Minibinder designs against the Tat pathway signal protein

Target sequence (Tat pathway signal protein, possibly a single domain of it): MRRRDLFALGTLAVAATAAGSASAGGPTSSSGTVAPSLNIAGVGVPIIAGGRIRNYVFVTLRLTLGSGQTPEMMRAKEPYYRDALVRQAHRTPFVLADDWTRVDSEAISAWLMRAAPSISGAGSIASAEVALQTPRRRTGVRPV

Starting minibinder sequence: QTERRVLRGRILDVVGFVLMEHPDVTVEREEKLVEKMVKLVQEGKVKSPEEMEEAARKIIKEI

All structures and outcomes described here were predicted by a model, and none was measured in an experiment.

Design 1. The R4Y mutation, in the binder's first helix, scored level with the starting sequence. It exchanged a flexible, positively charged side chain for an aromatic one. The model could not place the binder on the target with confidence either before or after the change, so there were no reliable contacts to compare. The starting sequence remained the parent sequence, on which the next mutation was made.

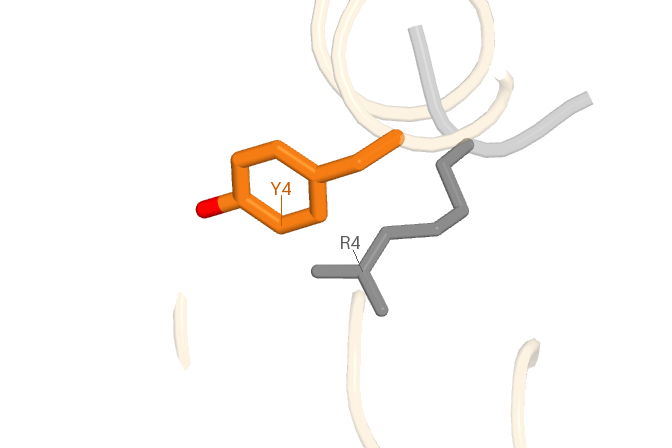
Close-up of R4Y, with the old side chain in gray and the new one in orange; target residues, blue in the close-ups, are too distant to be drawn here. In every panel, a dashed line is a polar contact in that particular model; the description keeps to bonds found in a majority of the models.

Design 2. F17Y, also in the first helix, made no appreciable difference in silico. The mutation kept the aromatic ring and added a hydroxyl group at its tip. The binder still had no well-defined position on the target, so the result said little about what this site preferred. Phe17 was retained.

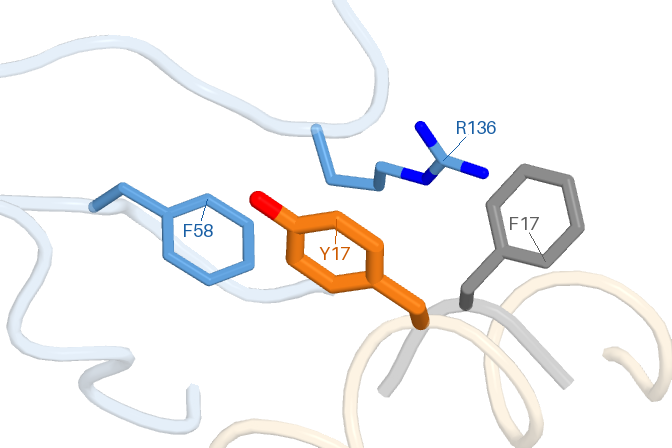
Close-up of F17Y with target residues Phe58 and Arg136.

Design 3. E30S, in the binder's second helix, underperformed the parent sequence in silico. Serine removed the negative charge and most of the reach of glutamate, and it is also less favorable in a helix. Any of these could have mattered, but neither sequence gave a trustworthy complex in which to trace the loss. The mutation was dropped.

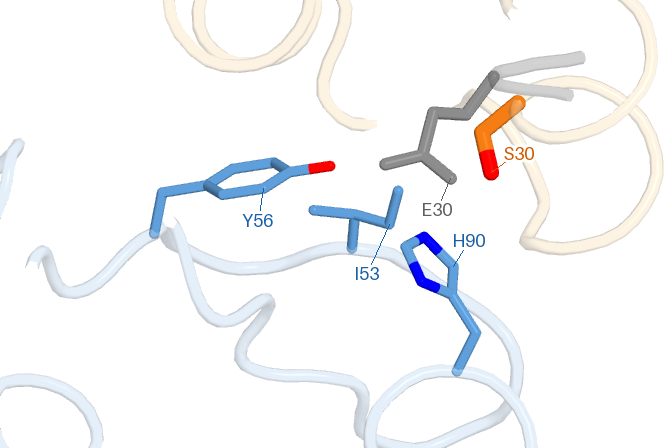
Close-up of E30S with target residues Ile53, Tyr56 and His90.

Design 4. E30D scored below the parent sequence as well. Aspartate kept the carboxylate but held it one methylene closer to the backbone. The placement of the binder was again uncertain, so contacts offered no explanation. Taken with the serine result, this suggested that negative charge alone was not enough at position 30, and that the length of glutamate or its preference for helices counted. Glu30 stayed.

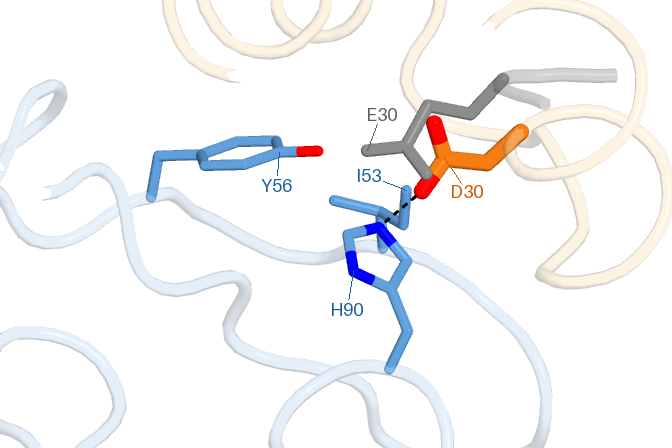
Close-up of E30D with target residues Ile53, Tyr56 and His90.

Design 5. L12Y, in the first helix, was expected to enhance affinity greatly. With leucine the model had found no convincing arrangement for the complex. With tyrosine it did, and the new ring lay against Val86 and His90, which sit one turn apart on a target helix. Tyrosine offers a broad, flat face that can cover both a small aliphatic side chain and a histidine ring, while its hydroxyl tolerates the solvent. That fit probably gave the binder an anchor that leucine had not provided. The L12Y design became the parent sequence.

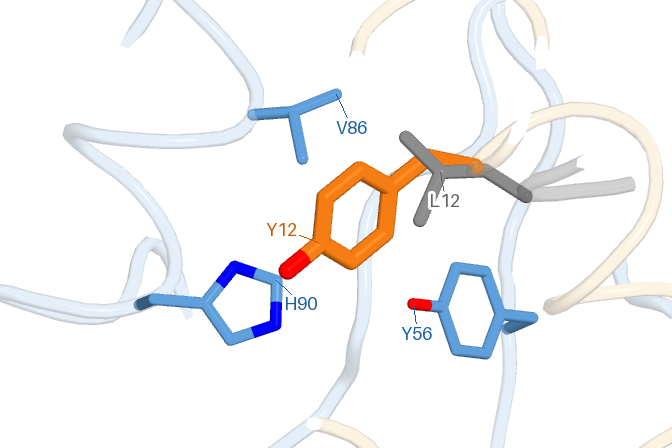
Close-up of L12Y with target residues Tyr56, Val86 and His90.

Design 6. With F17Q, the design underperformed the new parent sequence in silico. The binder's Phe17 had rested against target Arg136 and formed a backbone hydrogen bond with it, whereas Gln17 touched target Phe58 instead. The binder's Glu21 also lost its salt bridge to Arg136, and its Met20 came away from target Ile53. A new contact between binder Val27 and target Arg52 did not make up for this. An aromatic ring is a good partner for the flat, charged end of arginine, and Phe17 may have held Arg136 where Glu21 could reach it. Phenylalanine was kept.

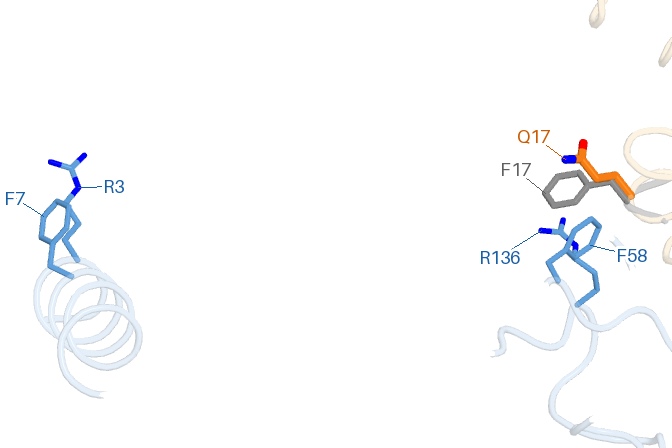
Close-up of F17Q with target residues Arg3, Phe7, Phe58 and Arg136.

Design 7. E30H scored far below the parent sequence. In the parent complex, the binder's Glu30 lay against target Ile53 and His90 and made hydrogen bonds to target Tyr56 and His90. With histidine in its place, the model could no longer dock the binder reliably. A carboxylate on a flexible stem can accept hydrogen bonds from two donors at once, which a bulkier, mostly uncharged imidazole would struggle to reproduce. A need for both reach and an acidic tip would also fit the earlier losses with serine and aspartate, although those came before the complex was well defined. Glu30 was left in place.

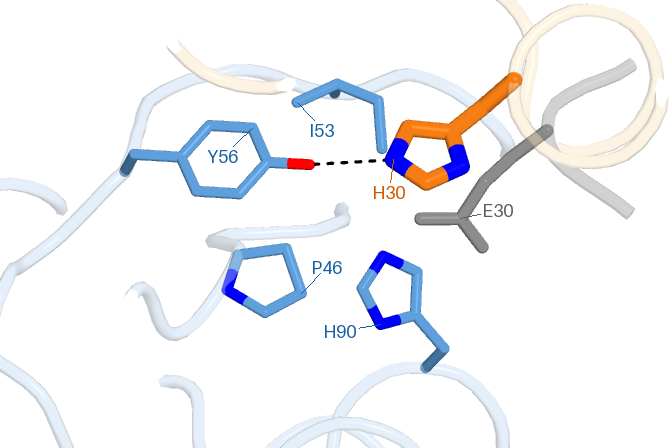
Close-up of E30H with target residues Pro46, Ile53, Tyr56 and His90.

Design 8. E31L, the next position along the second helix, outperformed the parent sequence in silico. Glu31 had made no consistent contact with the target, and Leu31 only grazed target His90. The larger changes were elsewhere: the binder's Asp24 gained a salt bridge and packing with target Arg52, and its Val27 also settled against that arginine. Meanwhile, binder Arg5 lost a salt bridge to target Asp83. The benefit therefore seemed mostly indirect, perhaps because leucine adjusted how the second helix and the loop before it sat on the target. The parent sequence now carried L12Y+E31L.

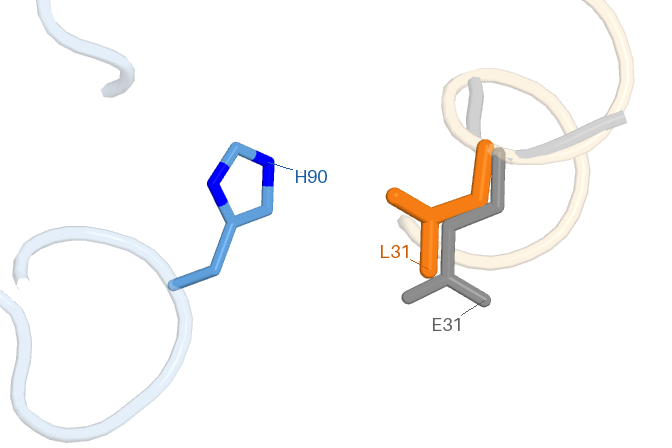
Close-up of E31L with target residue His90.

Design 9. The I11A mutation was expected to reduce affinity. Neither isoleucine nor alanine at this first-helix position made lasting contact with the target, yet the binder's Asp24 lost both its salt bridge and its packing with target Arg52. Ile11 may have supported the binder's own fold, so that trimming it shifted a distant part of the interface. The contacts alone did not establish this. Ile11 was retained.

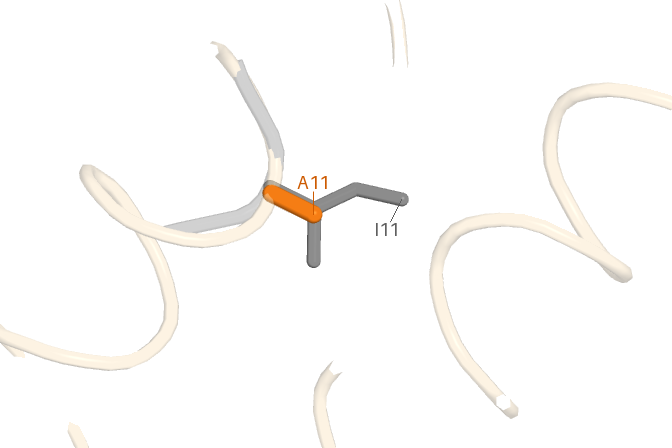
Close-up of I11A, with no target residue near enough to be drawn.

Design 10. G9A scored about the same as the parent sequence. Gly9, in the binder's first helix, had only brushed target Arg82 and Asp83, and the added methyl group of alanine packed against both. At the same time, binder Arg5 lost its contact with target Tyr80. There was evidently room for a methyl group, but the gain and the loss may have cancelled. The parent sequence kept Gly9.

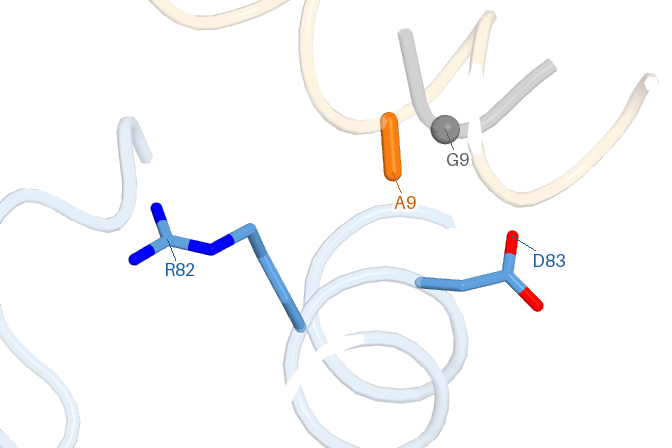
Close-up of G9A with target residues Arg82 and Asp83.

Design 11. L31M underperformed in silico relative to the parent sequence. The slight contact of Leu31 with target His90 disappeared, and Met31 found no stable partner on the target. Three other contacts went with it: the salt bridge from binder Glu21 to target Arg136, the packing of binder Asp24 on target Arg52, and that of binder Glu30 on target Tyr56. Since methionine is also nonpolar, hydrophobicity alone did not seem to account for the advantage of leucine. Its compact, branched shape may have positioned this region better than the longer, unbranched chains of methionine and glutamate. Leu31 stayed.

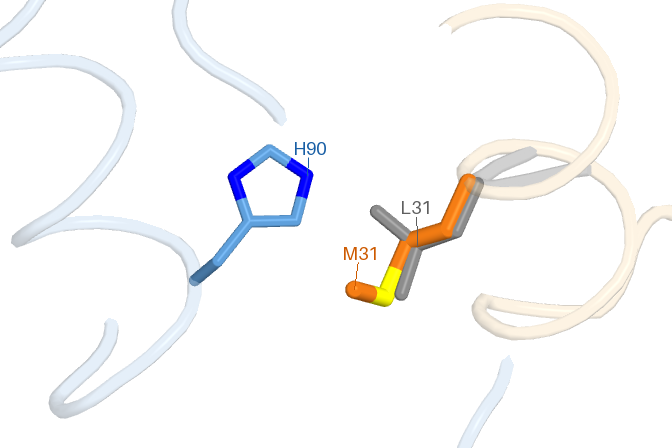
Close-up of L31M with target residue His90.

Design 12. Y12Q scored below the parent sequence. The binder's Gln12 still touched target Val86 and added a hydrogen bond to target Tyr56, but it gave up the contact that tyrosine had made with His90. Binder Asp24 also stopped packing on target Arg52, as did binder Glu30 on target Tyr56. The new hydrogen bond was apparently worth less than a ring broad enough to span both Val86 and His90. Tyr12 was kept.

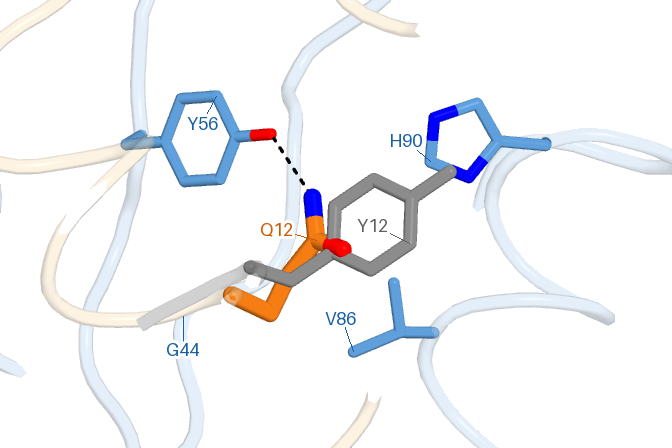
Close-up of Y12Q with target residues Gly44, Tyr56, Val86 and His90.

Design 13. R8K was expected to leave affinity essentially unchanged. Arg8, in the binder's first helix, had been in only marginal contact with target Asp83 and Arg87, and Lys8 made no persistent contact at all. Binder Arg5 again lost its packing on target Tyr80, without an evident cost. The mutation preserved the positive charge at a lightly engaged position, which probably explained the tolerance. It was not carried forward.

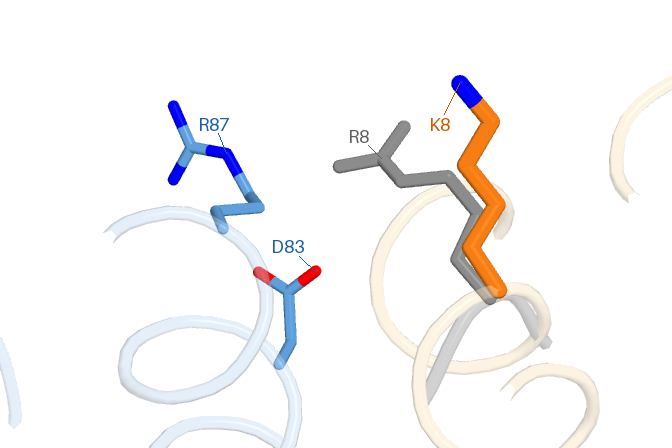
Close-up of R8K with target residues Asp83 and Arg87.

Design 14. E21L underperformed the parent sequence in silico by a wide margin. Glu21, near the end of the binder's first helix, had formed a salt bridge with target Arg136, which the uncharged leucine could not make; Leu21 hardly reached that residue. The binder's neighboring Met20 also lost its packing on target Ile53 and Tyr56 and its backbone hydrogen bond to target Arg137. The charge pair thus appeared to secure this whole end of the helix against the target. Glu21 was retained.

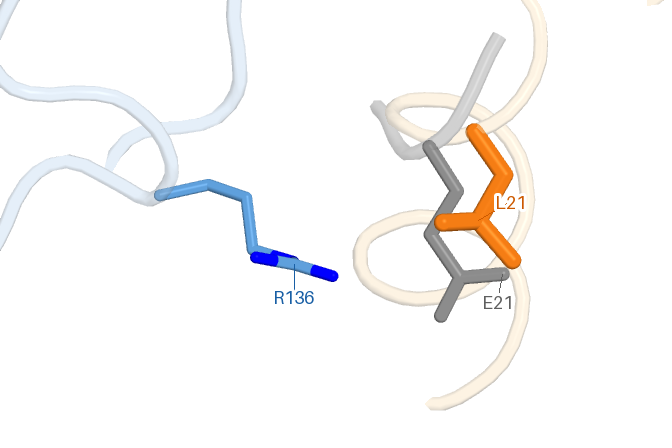
Close-up of E21L with target residue Arg136.

Design 15. Y12D was expected to reduce affinity sharply. The binder lost the ring that had covered target Val86 and His90, and the model no longer settled on a dependable complex. Aspartate is short and charged, a poor match for the nonpolar surface of valine, and the same target helix already carries a negative charge at Asp83. With leucine and glutamine also falling short of tyrosine, the likeliest reading was that position 12 needed a large aromatic face. Tyr12 remained in the parent sequence.

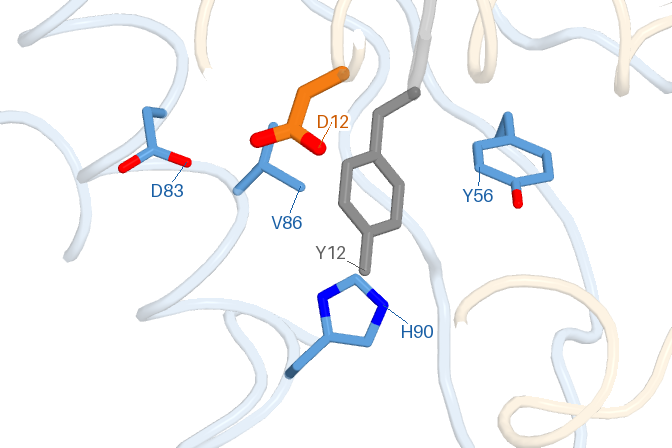
Close-up of Y12D with target residues Tyr56, Asp83, Val86 and His90.

Design 16. D13Q, in the first helix, scored above the parent sequence. The binder's Asp13 had made a salt bridge with target Arg82 and a hydrogen bond to the backbone of target Gly44. Gln13 exchanged these for a hydrogen bond to the backbone of target Gly42 and packing against target Phe7, Gly42 and Phe58. The longer, neutral side chain probably suited this spot because it could lie between aromatic residues without burying a charge, while its amide still engaged the exposed backbone of a strand. Here a salt bridge proved dispensable. The parent sequence became L12Y+D13Q+E31L.

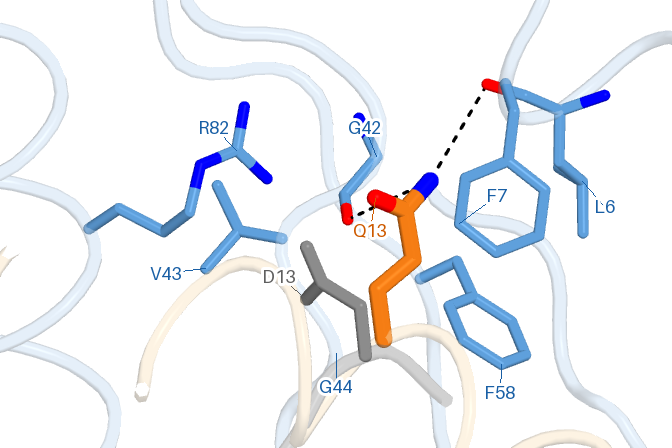
Close-up of D13Q with target residues including Phe7, Gly42, Gly44, Phe58 and Arg82.

Design 17. With M20A, the design scored far below the parent sequence. The binder's Met20 had reached across target Ile53, Asn55, Tyr56, Arg136 and Arg137, and had made a backbone hydrogen bond to Arg137. Ala20 touched only Arg136. In addition, binder Gln13 lost target Phe58, and binder Asp24 lost its salt bridge and packing with target Arg52; firmer contact between binder Leu31 and target His90 did not compensate. The long, pliable methionine seemed to fill the space between a target strand and the loop bearing Arg136 and Arg137, which a methyl group could not do. Met20 was kept.

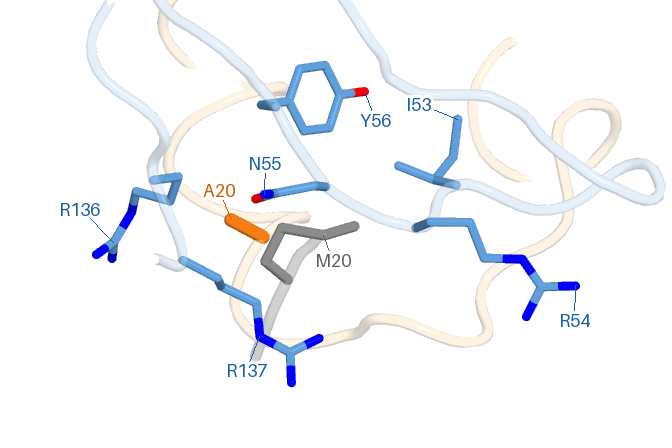
Close-up of M20A with target residues Ile53, Arg54, Asn55, Tyr56, Arg136 and Arg137.

The best design overall was Design 16, carrying L12Y+D13Q+E31L. It far outperformed the starting sequence in silico, and its interface was predicted with confidence.

Final minibinder sequence: QTERRVLRGRIYQVVGFVLMEHPDVTVERELKLVEKMVKLVQEGKVKSPEEMEEAARKIIKEI

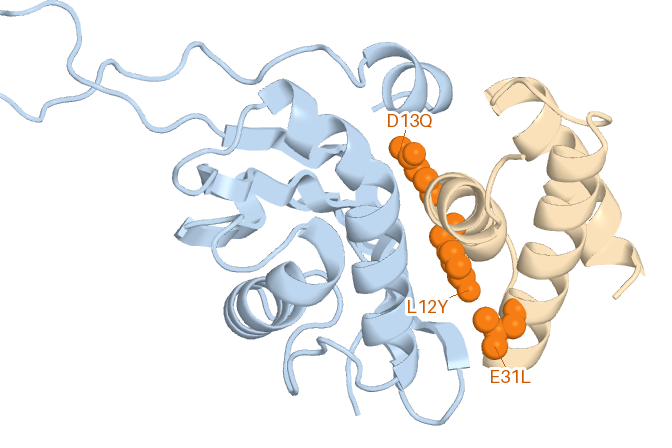
The whole final complex, with the target in pale blue, the binder in pale orange and the side chains that differ from the start as orange spheres.

In the final model, the binder's first helix supplied most of the interface. At its start, binder Glu3, Arg5 and Val6 gathered around target Tyr80, while binder Arg8 and Arg10 formed salt bridges with target Asp83 and Glu78, respectively, although Arg10 also lay close to the like-charged target Arg82. Beyond that helix, binder Asp24 paired with target Arg52, and binder Val25 and Val27 made backbone-to-backbone hydrogen bonds with target Ile53 and Gly51. Most of these positions were never mutated, so their individual importance remained untested.

For this target, the predictions favored an aromatic tyrosine at binder position 12 to cover target Val86 and His90, and a neutral glutamine at 13 to meet target Phe7, Phe58 and the Gly42 backbone. Around target Arg136, they favored an aromatic ring at binder position 17, a long nonpolar methionine at 20 and an acidic glutamate at 21. On the second helix, they preferred glutamate at 30, bonded to target Tyr56 and His90, and leucine at 31, which seemed to act indirectly, as did isoleucine at 11 on the first helix. Conservative changes at binder positions 8 and 9 were tolerated. The predictions argued against smaller polar or charged side chains at 12, glutamine at 17, trimming Ile11 or Met20 to alanine, replacing the charge at 21 with leucine, and exchanging Glu30 for a shorter residue or histidine.